Substitutions in a nanobody designed against an acyl carrier protein

The target was an acyl carrier protein from Actinomycetes.

Target sequence: MPVDDLHKWLTHLVASYLEKDPDEISGSVSLATYGLDSVYAFVMCGDIEDHLDVRLEPTVAWDYETIDALADHLSSLVEQP

Starting nanobody, numbered sequentially rather than by an antibody scheme: EVQLVESGGGLVRAGGSLRLSCAASLRTSPGIVVVFGWFRQDPGKEREFVAAILWSGRLTSYPDSVKGRFTISKDNARNAVYLQMNNLKPEDTAVYYCAVGLVPRRGPGRESYWGQGTQVTVSS

Computed backbone of the complex, before any changes:
């Protein structure tokens, strides 16, 4: 799956939880800056697992603090054999 | 409205085990993500996160202080969440609270509910 497609999907997911237009979401701004705390990070990890059919460490959305970083990490995971 | 009732606390010697239970009265909805958690608190200190589990999945989370010793689990049919605590240490002594978070899939408005707590005391 291309990283650009993951980035778009993550942007829409974040925008949904914030009830914002995806155009208002910057991929270089931390999720915590938008007000998404550790509970949202945990919930997002579940959403990502379901979407990509992968297994994640529960801290992934916390460790990879921006949409840019998270998309890069997830792209590498879905390319594993 | 959500009500949570904890049980299973008590006094145990260091190295021992306890299993906490949390009975929940809640109804699930496709538009709401349900997260259960356990927290603990000593008098005069901030409440500390201990464990979390997604109600509709299998994802769990623990801080390093309890990882490998504590296990959160659930029984959806009984609306119950459990905390298995093994190899207990005196520093695990606290009041343990069951908590639930209701997170809307769209928009803000997360709700949280807490139980009354159950005392766990670990003696040397």
């Amino acid at each position: 799956m291309p990283v650009d497609d993951l980035h778009k999907w993550l942007t829409h997911l974040v925008a949904s939880y914030l009830e914002k237009d995806p155009d208002e979401i910057s991929g270089s701004v931390s999720l915590a800056t938008y007000g998404l705390d550790s509970v949202y990070a945990f919930v997002m990890c579940g959403d990502i697992e379901d979407h990509l059919d992968v297994r994640l460490e529960p801290t992934v959305a916390w460790d990879y603090e921006t949409i840019d970083a998270l998309a890069d990490h997830l792209s590498s995971l879905v390319e594993q054999p | 409205e959500v009500q949570l009732v904890e049980s299973g606390g008590g006094l145990v010697r260091a190295g021992g085990s306890l299993r906490l239970s949390c009975a929940a009265s809640l109804r699930t909805s496709p538009g709401i993500v349900v997260v259960f958690g356990w927290f603990r608190q000593d008098p005069g200190k901030e409440r500390e996160f201990v464990a979390a589990i997604l109600w509709s999945g299998r994802l769990t989370s623990y801080p390093d202080s309890v990882k490998g010793r504590f296990t959160i689990s659930k029984d959806n049919a009984r609306n119950a969440v459990y905390l298995q605590m093994n190899n207990l240490k005196p520093e695990d002594t606290a009041v343990y609270y069951c908590a639930v978070g209701l997170v809307p899939r769209r928009g803000p408005g997360r709700e949280s509910y807490w139980g009354q707590g159950t005392q766990v005391t670990v003696s040397s």

All structures and changes in binding described here were predicted, not measured.

The first candidate carried S61L/R110Y, and the modeled complex suggested tighter binding than in the starting design. In CDR3, R110 had formed a salt bridge with target D37 and lain against V39. Tyrosine replaced the salt bridge with a hydrogen bond and packed against target D37, V39 and Y40, while the backbone of binder G109 gained a hydrogen bond to Y40. In CDR2, L61 kept the serine's contacts with target F42 and P58 and added W62. Both substitutions plausibly buried more nonpolar surface, although their contributions could not be separated. This candidate became the reference, the design on which further substitutions were made and against which they were judged.

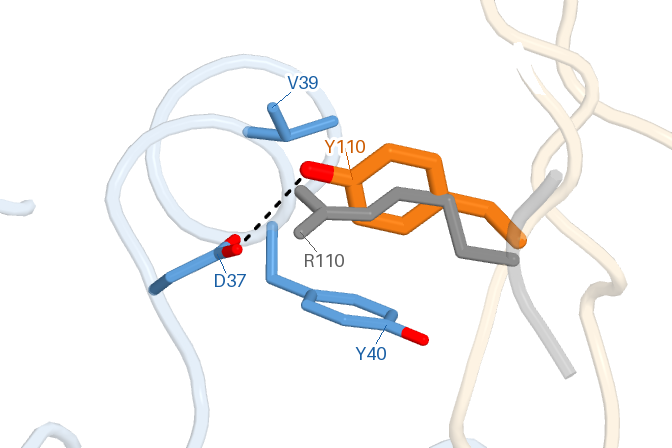
R110Y beside target D37, V39 and Y40, with the old side chain in gray, the new one in orange and target residues in blue. In every panel, a dashed line is a polar contact in that particular model; only those that persist from model to model count as bonds in the text.

For the binder carrying I53P/G109I, predicted association was strongly disfavored relative to the reference. No reliable bound arrangement emerged. I53 in CDR2 had only grazed target F42, whereas G109 had made the backbone hydrogen bond to target Y40. Proline removes a backbone NH, and isoleucine cannot adopt many conformations open to glycine, so either might have distorted its loop.

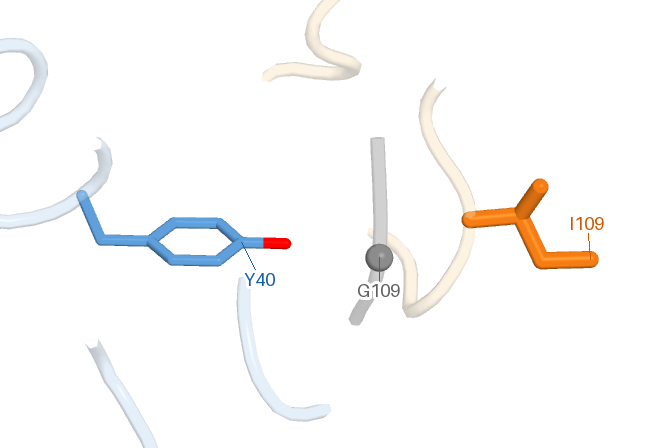
G109I near target Y40, laid onto the earlier design's pose.

On a first assessment, L61S/R106Y seemed neutral for predicted binding. Serine at 61 gave up target W62 but retained F42 and P58. In CDR3, R106 had only brushed target S16, while tyrosine rested against both S16 and E19. A small loss may have offset a small gain, or neither may have mattered. The reference was retained.

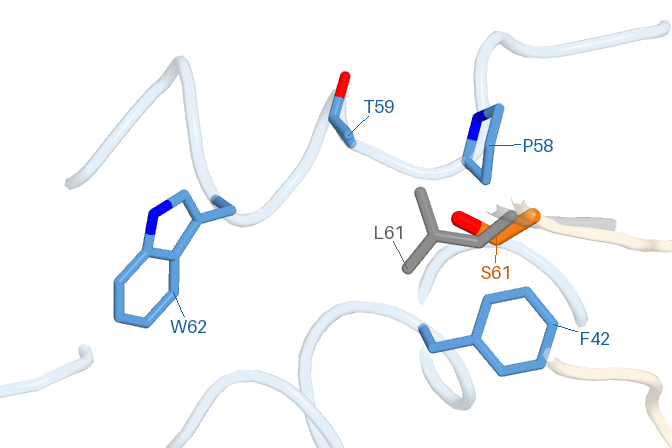
L61S with target F42, P58, T59 and W62.

The expected effect of G101I on affinity was beneficial. Glycine at this CDR3 position had made no consistent contact with the target, and isoleucine packed against target V39. Because the substitution stood alone, the gain could be assigned to it, most likely because a branched hydrocarbon now covered nonpolar surface that glycine could not reach. G101I joined the reference.

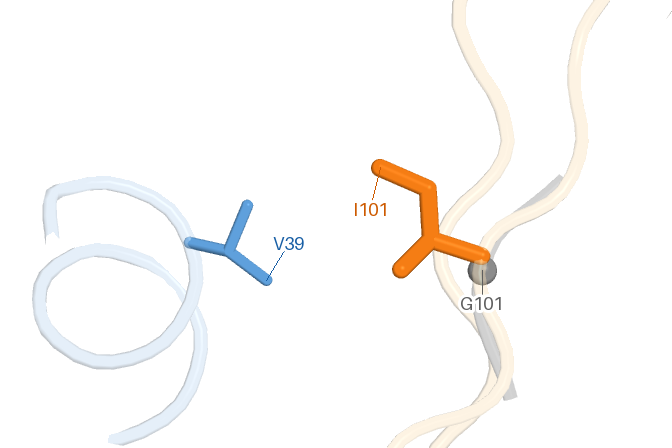
G101I with target V39.

After L54E/L59I, the binder was predicted to show a large loss in affinity relative to the reference. In CDR2, E54 still lay against target F42, as leucine had. I59 kept target F42, C45 and P58 and added G46 and E49, so a wider set of contacts did not mean a better interface. Placing a carboxylate against a phenyl ring, on an already acidic protein, was a plausible cost, but the changed branching at 59 could also have contributed.

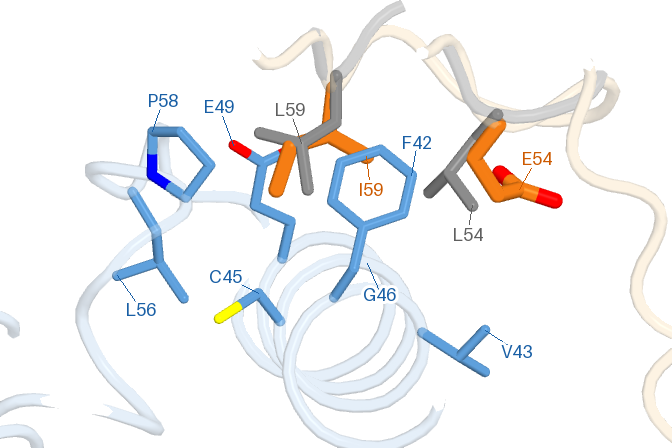
L54E/L59I with target residues including F42, C45, G46, E49 and P58.

The G107S/G109D variant probably bound much more weakly, according to the model. G107 in CDR3 had formed backbone-to-backbone hydrogen bonds with target S16 and Y17. With serine these disappeared, and binder residues 107, 108 and 109 all made backbone hydrogen bonds to target Y40. Binder P108 also lost its contact with target L18. The loop had apparently shifted, which suggested that one or both glycines allowed the conformation needed to lie along the target's backbone.

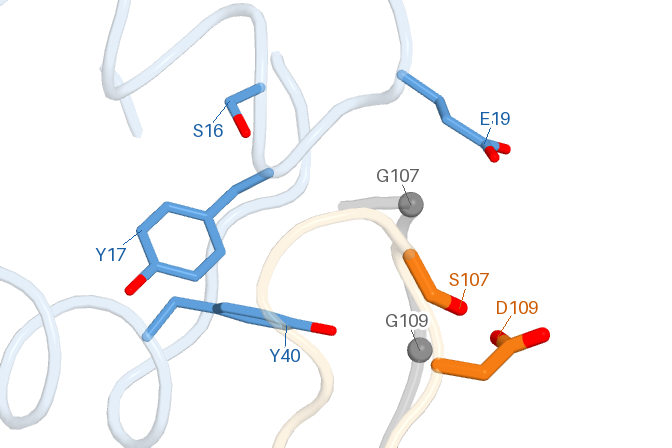
G107S/G109D with target S16, Y17, E19 and Y40.

The modeled complex suggested that T60S/L61I left binding essentially unchanged. Threonine and serine at binder position 60 both made only glancing contact with target F42 and P58. I61 packed against the same two residues and reached W62, which L61 did not touch in the current reference. These conservative exchanges appeared to be tolerated without adding anything useful, and neither was kept.

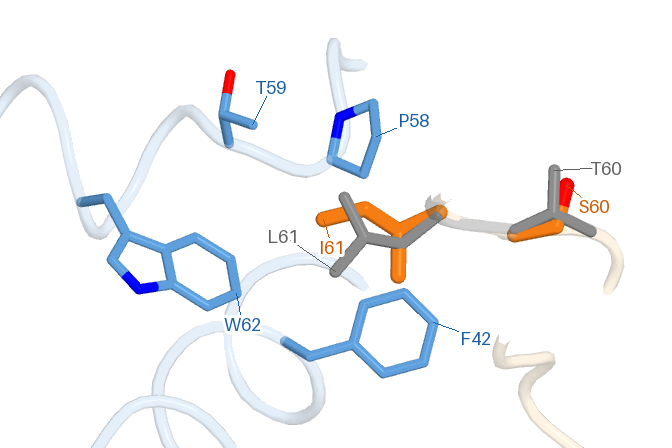
T60S/L61I with target F42, P58, T59 and W62.

For the binder carrying L61S/V103L, predicted association was favored over the reference. Serine at 61 touched target F42 and P58, just as leucine had. In CDR3, V103 had packed against target Y40 and V43, and the longer leucine also reached Y17. A fuller fit among these aromatic and aliphatic side chains was a reasonable explanation, although V103L was not tested alone. The candidate became the reference, which now differed from the start by G101I/V103L/R110Y.

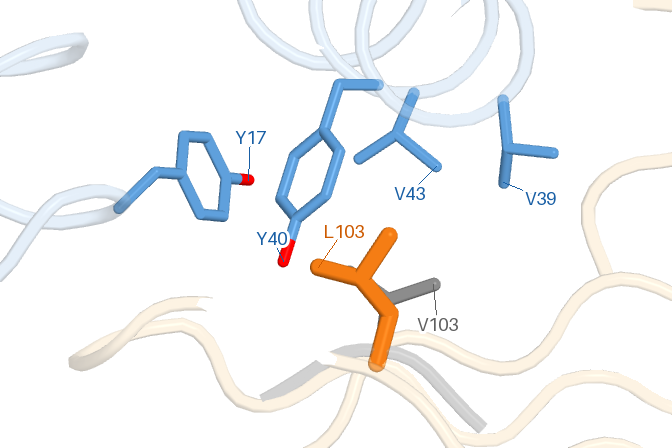
V103L with target Y17, V39, Y40 and V43.

At first sight, L54D/R106K seemed to hurt predicted binding severely. The model could not place the binder with confidence. In the reference, L54 packed against target F42 and V43, and R106 now formed a salt bridge with target E19. Lysine preserved the positive charge, though with a different reach, while aspartate put a negative charge at a hydrophobic site. The latter echoed the earlier candidate containing L54E, but neither acidic substitution had been isolated.

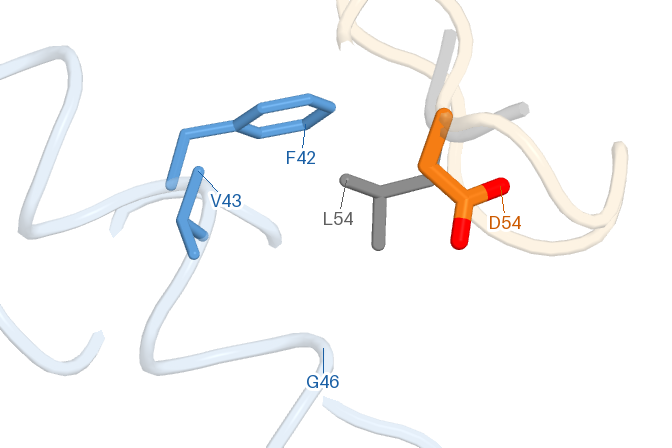
L54D with target F42, V43 and G46, laid onto the earlier design's pose.

No effect on affinity was expected from I53V. Both side chains made only marginal contact with target F42, so removing one carbon from this CDR2 residue presumably changed little at the interface. Isoleucine stayed in the reference.

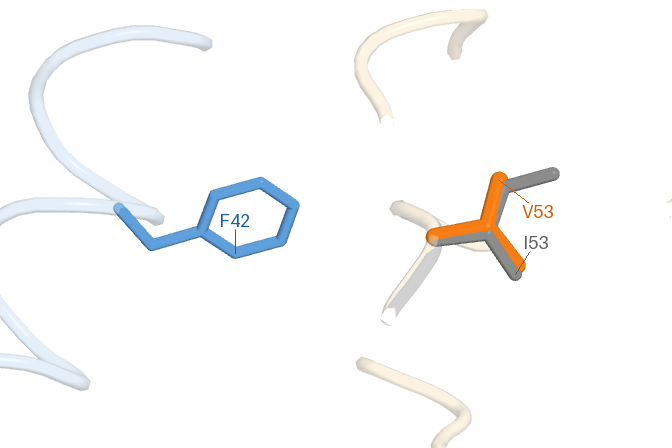
I53V with target F42.

After L103W/R105S, the binder was expected to suffer a large loss in affinity, and no dependable complex was obtained. L103 had fitted among target Y17, Y40 and V43, where tryptophan may have been too bulky. R105, also in CDR3, had made a backbone hydrogen bond to target S16 and a salt bridge with D47. Serine could in principle keep the first but not the second. Crowding, loss of the charge pair, or both could have been responsible.

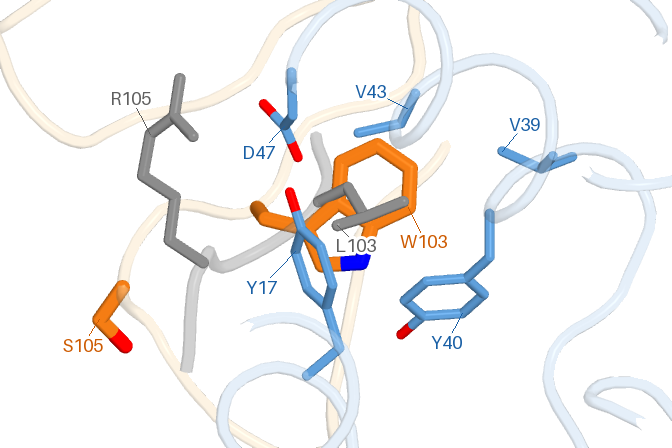
L103W/R105S with target Y17, V39, Y40, V43 and D47, laid onto the earlier design's pose.

The L59Y variant was predicted to bind far worse than the reference. Tyrosine kept target F42 and C45, but lost P58 and lay against G46 and E49 instead. Elsewhere, binder L103 lost contact with target V43, and binder R58 no longer sat near the like-charged target R55. Any relief of that repulsion was evidently insufficient. The larger, rigid ring seemed to fit the leucine's site poorly and to disturb packing as far away as CDR3.

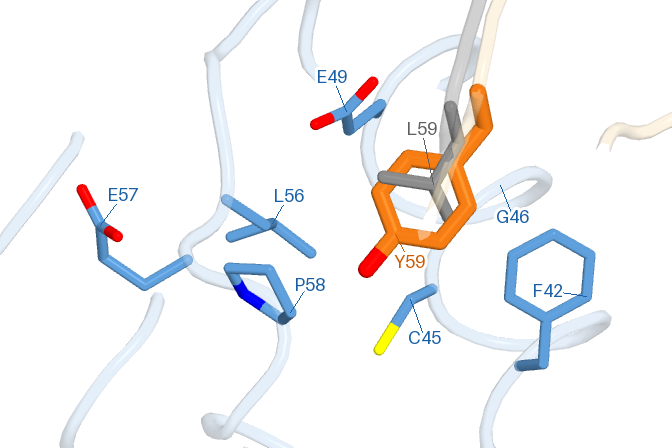
L59Y with target residues including F42, C45, G46, E49 and P58.

The modeled complex suggested that S61L/L103G loosened binding greatly, to the point that the binder's position was uncertain. S61 had touched target F42 and P58, and leucine had been accommodated there in earlier references. Glycine at 103 removed the entire side chain that had packed against target Y17, Y40 and V43. An empty hydrophobic site and a more flexible loop offered a likely explanation, though this pair did not establish it.

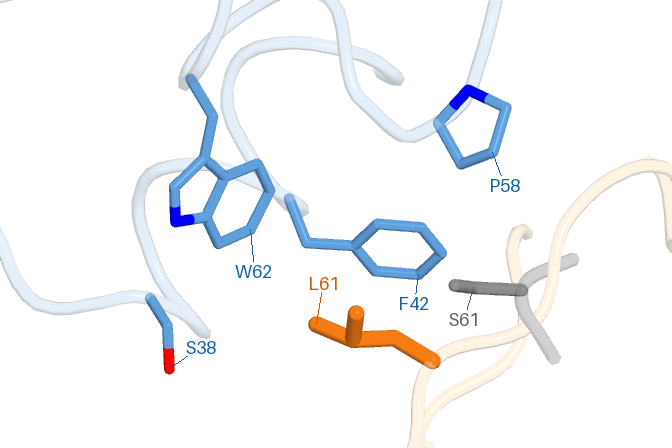
S61L with target S38, F42, P58 and W62.

For the binder carrying L59R/L103V, predicted association was disfavored relative to the reference. R59 retained target F42 and C45, formed a salt bridge with E49 and hydrogen bonded to the backbone of L56 and E57. However, neither it nor binder S61 packed against target P58 any longer. V103 touched the same target residues as leucine, including Y17. The new polar bonds, which must compete with water, apparently did not repay poorer packing at one or both positions.

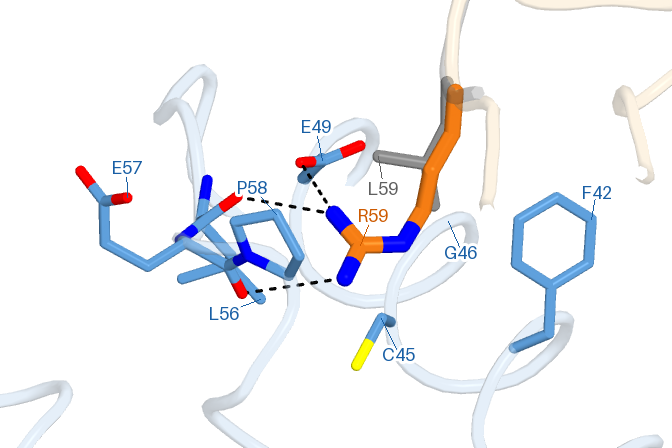
L59R with target residues including F42, C45, E49, L56, E57 and P58.

An initial assessment of I101D/Y110F pointed to much weaker predicted binding. D101 scarcely reached target V39, which isoleucine had covered. F110 kept the packing against target D37, V39 and Y40 but lacked the hydroxyl for the hydrogen bond to D37. Binder V35 and L103 picked up contacts with V39, and L103 lost target Y17. The candidate had thus given up both a hydrophobic contact and a hydrogen bond, and the cost could not be divided between them.

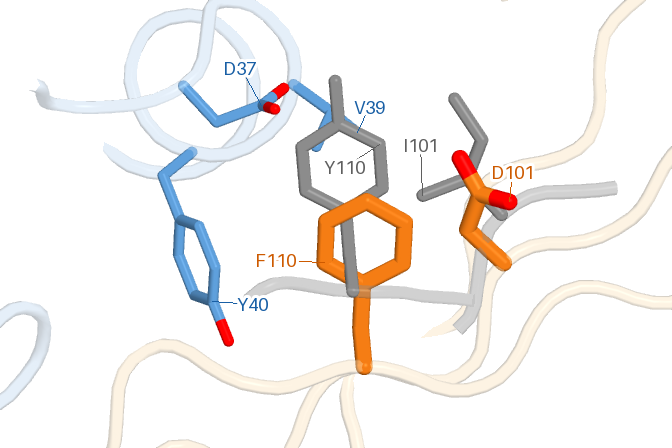
I101D/Y110F with target D37, V39 and Y40.

The expected effect of R106N on affinity was strongly detrimental. Arginine had both packed against target E19 and formed a salt bridge with it, whereas the shorter asparagine made only a hydrogen bond to target S16. Charge was probably not the whole explanation, since the uncharged tyrosine had reached E19 and been tolerated in an earlier pair. A side chain long enough to lie against E19 appeared to matter as well.

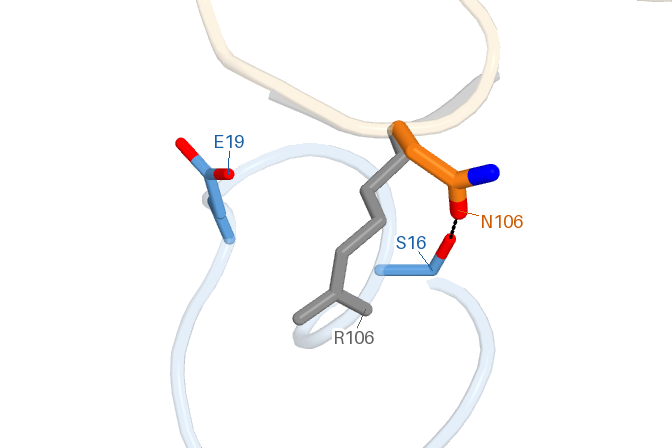
R106N with target S16 and E19.

After L59Q, the binder was predicted to lose affinity relative to the reference. Glutamine kept target F42 and P58 and gained a hydrogen bond to the backbone of L56, but lost C45. As with arginine, a new polar bond did not appear to compensate for weaker hydrophobic packing. Together, the variants at 59 suggested that both the shape and the nonpolar character of leucine suited this site.

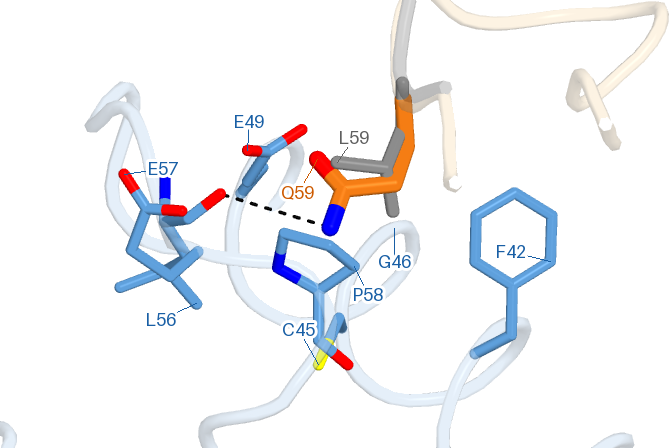
L59Q with target residues including F42, C45, L56 and P58.

The T60F/P104Y variant probably bound far worse, as the prediction yielded no trustworthy complex. T60 had only skimmed target F42 and P58, and P104 in CDR3 had only skimmed target Y17, so lost contacts did not explain the result. The aromatic rings may have lacked room, or removing proline may have relaxed a loop shape needed by its neighbors.

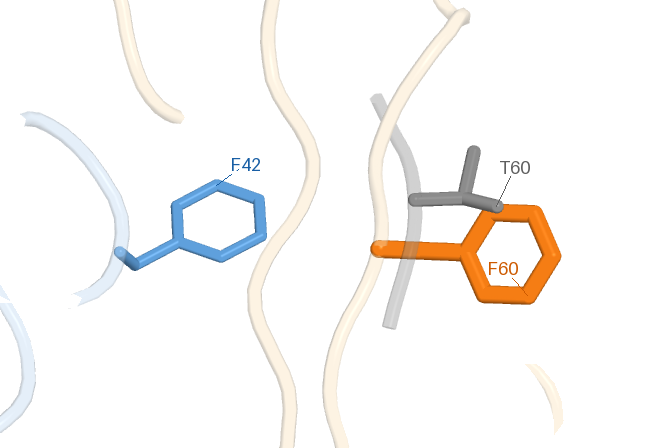
T60F with target F42.

The modeled complex suggested that V35L/L54A greatly weakened binding, with no well-defined placement of the binder. V35 in CDR1 had packed against target F42, and L54 against F42 and V43. Enlarging one side chain while shrinking the other roughly conserved hydrophobic bulk but redistributed it, which may have crowded F42 on one side and left a gap on the other. The reference was retained.

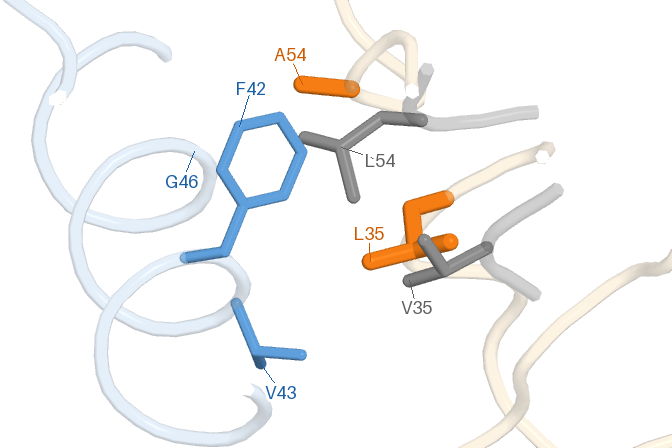
V35L/L54A with target F42, V43 and G46.

The best design overall carried G101I/V103L/R110Y, all in CDR3, with position 61 back at its original serine. It was predicted to bind far better than the starting nanobody, and its interface was modeled with confidence.

Final sequence: EVQLVESGGGLVRAGGSLRLSCAASLRTSPGIVVVFGWFRQDPGKEREFVAAILWSGRLTSYPDSVKGRFTISKDNARNAVYLQMNNLKPEDTAVYYCAVILLPRRGPGYESYWGQGTQVTVSS

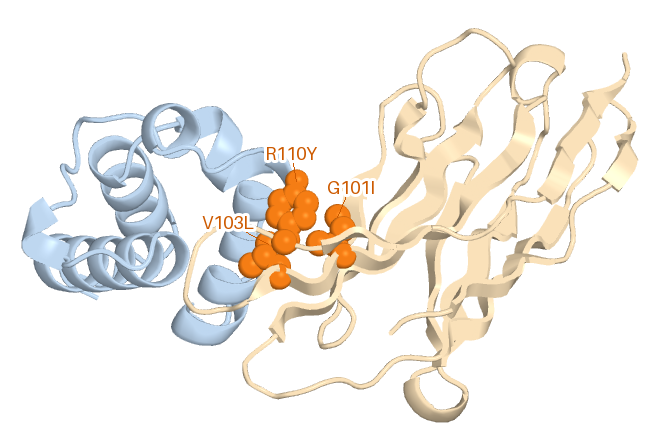
The final complex, with the target in pale blue, the binder in pale orange and side chains that differ from the start as orange spheres.

The predictions favored a binder that covered the target's helical stretch from V39 to C45 with closely fitted hydrophobic side chains. Binder V35, A52, L54, L59 and S61 surrounded target F42, and binder V33 met V43. Leucine was preferred at 59, where it also reached target C45 and P58. In CDR3, the favored design placed isoleucine at 101 against target V39, leucine at 103 among Y17, Y40 and V43, and tyrosine at 110, whose ring packed on V39 and Y40 while it hydrogen bonded to D37.

Around this core, the predictions favored arginines at 105 and 106, paired with target D47 and E19, and glycines at 107 and 109, whose backbone bonded to target S16, Y17 and Y40. Positions 53, 60 and 61 tolerated modest changes. The features to avoid, several seen only in paired substitutions, were acidic residues at 54 or 101, polar or aromatic residues at 59, very large or absent side chains at 103, a short side chain at 106, and replacements for the glycines and proline that probably shaped CDR3.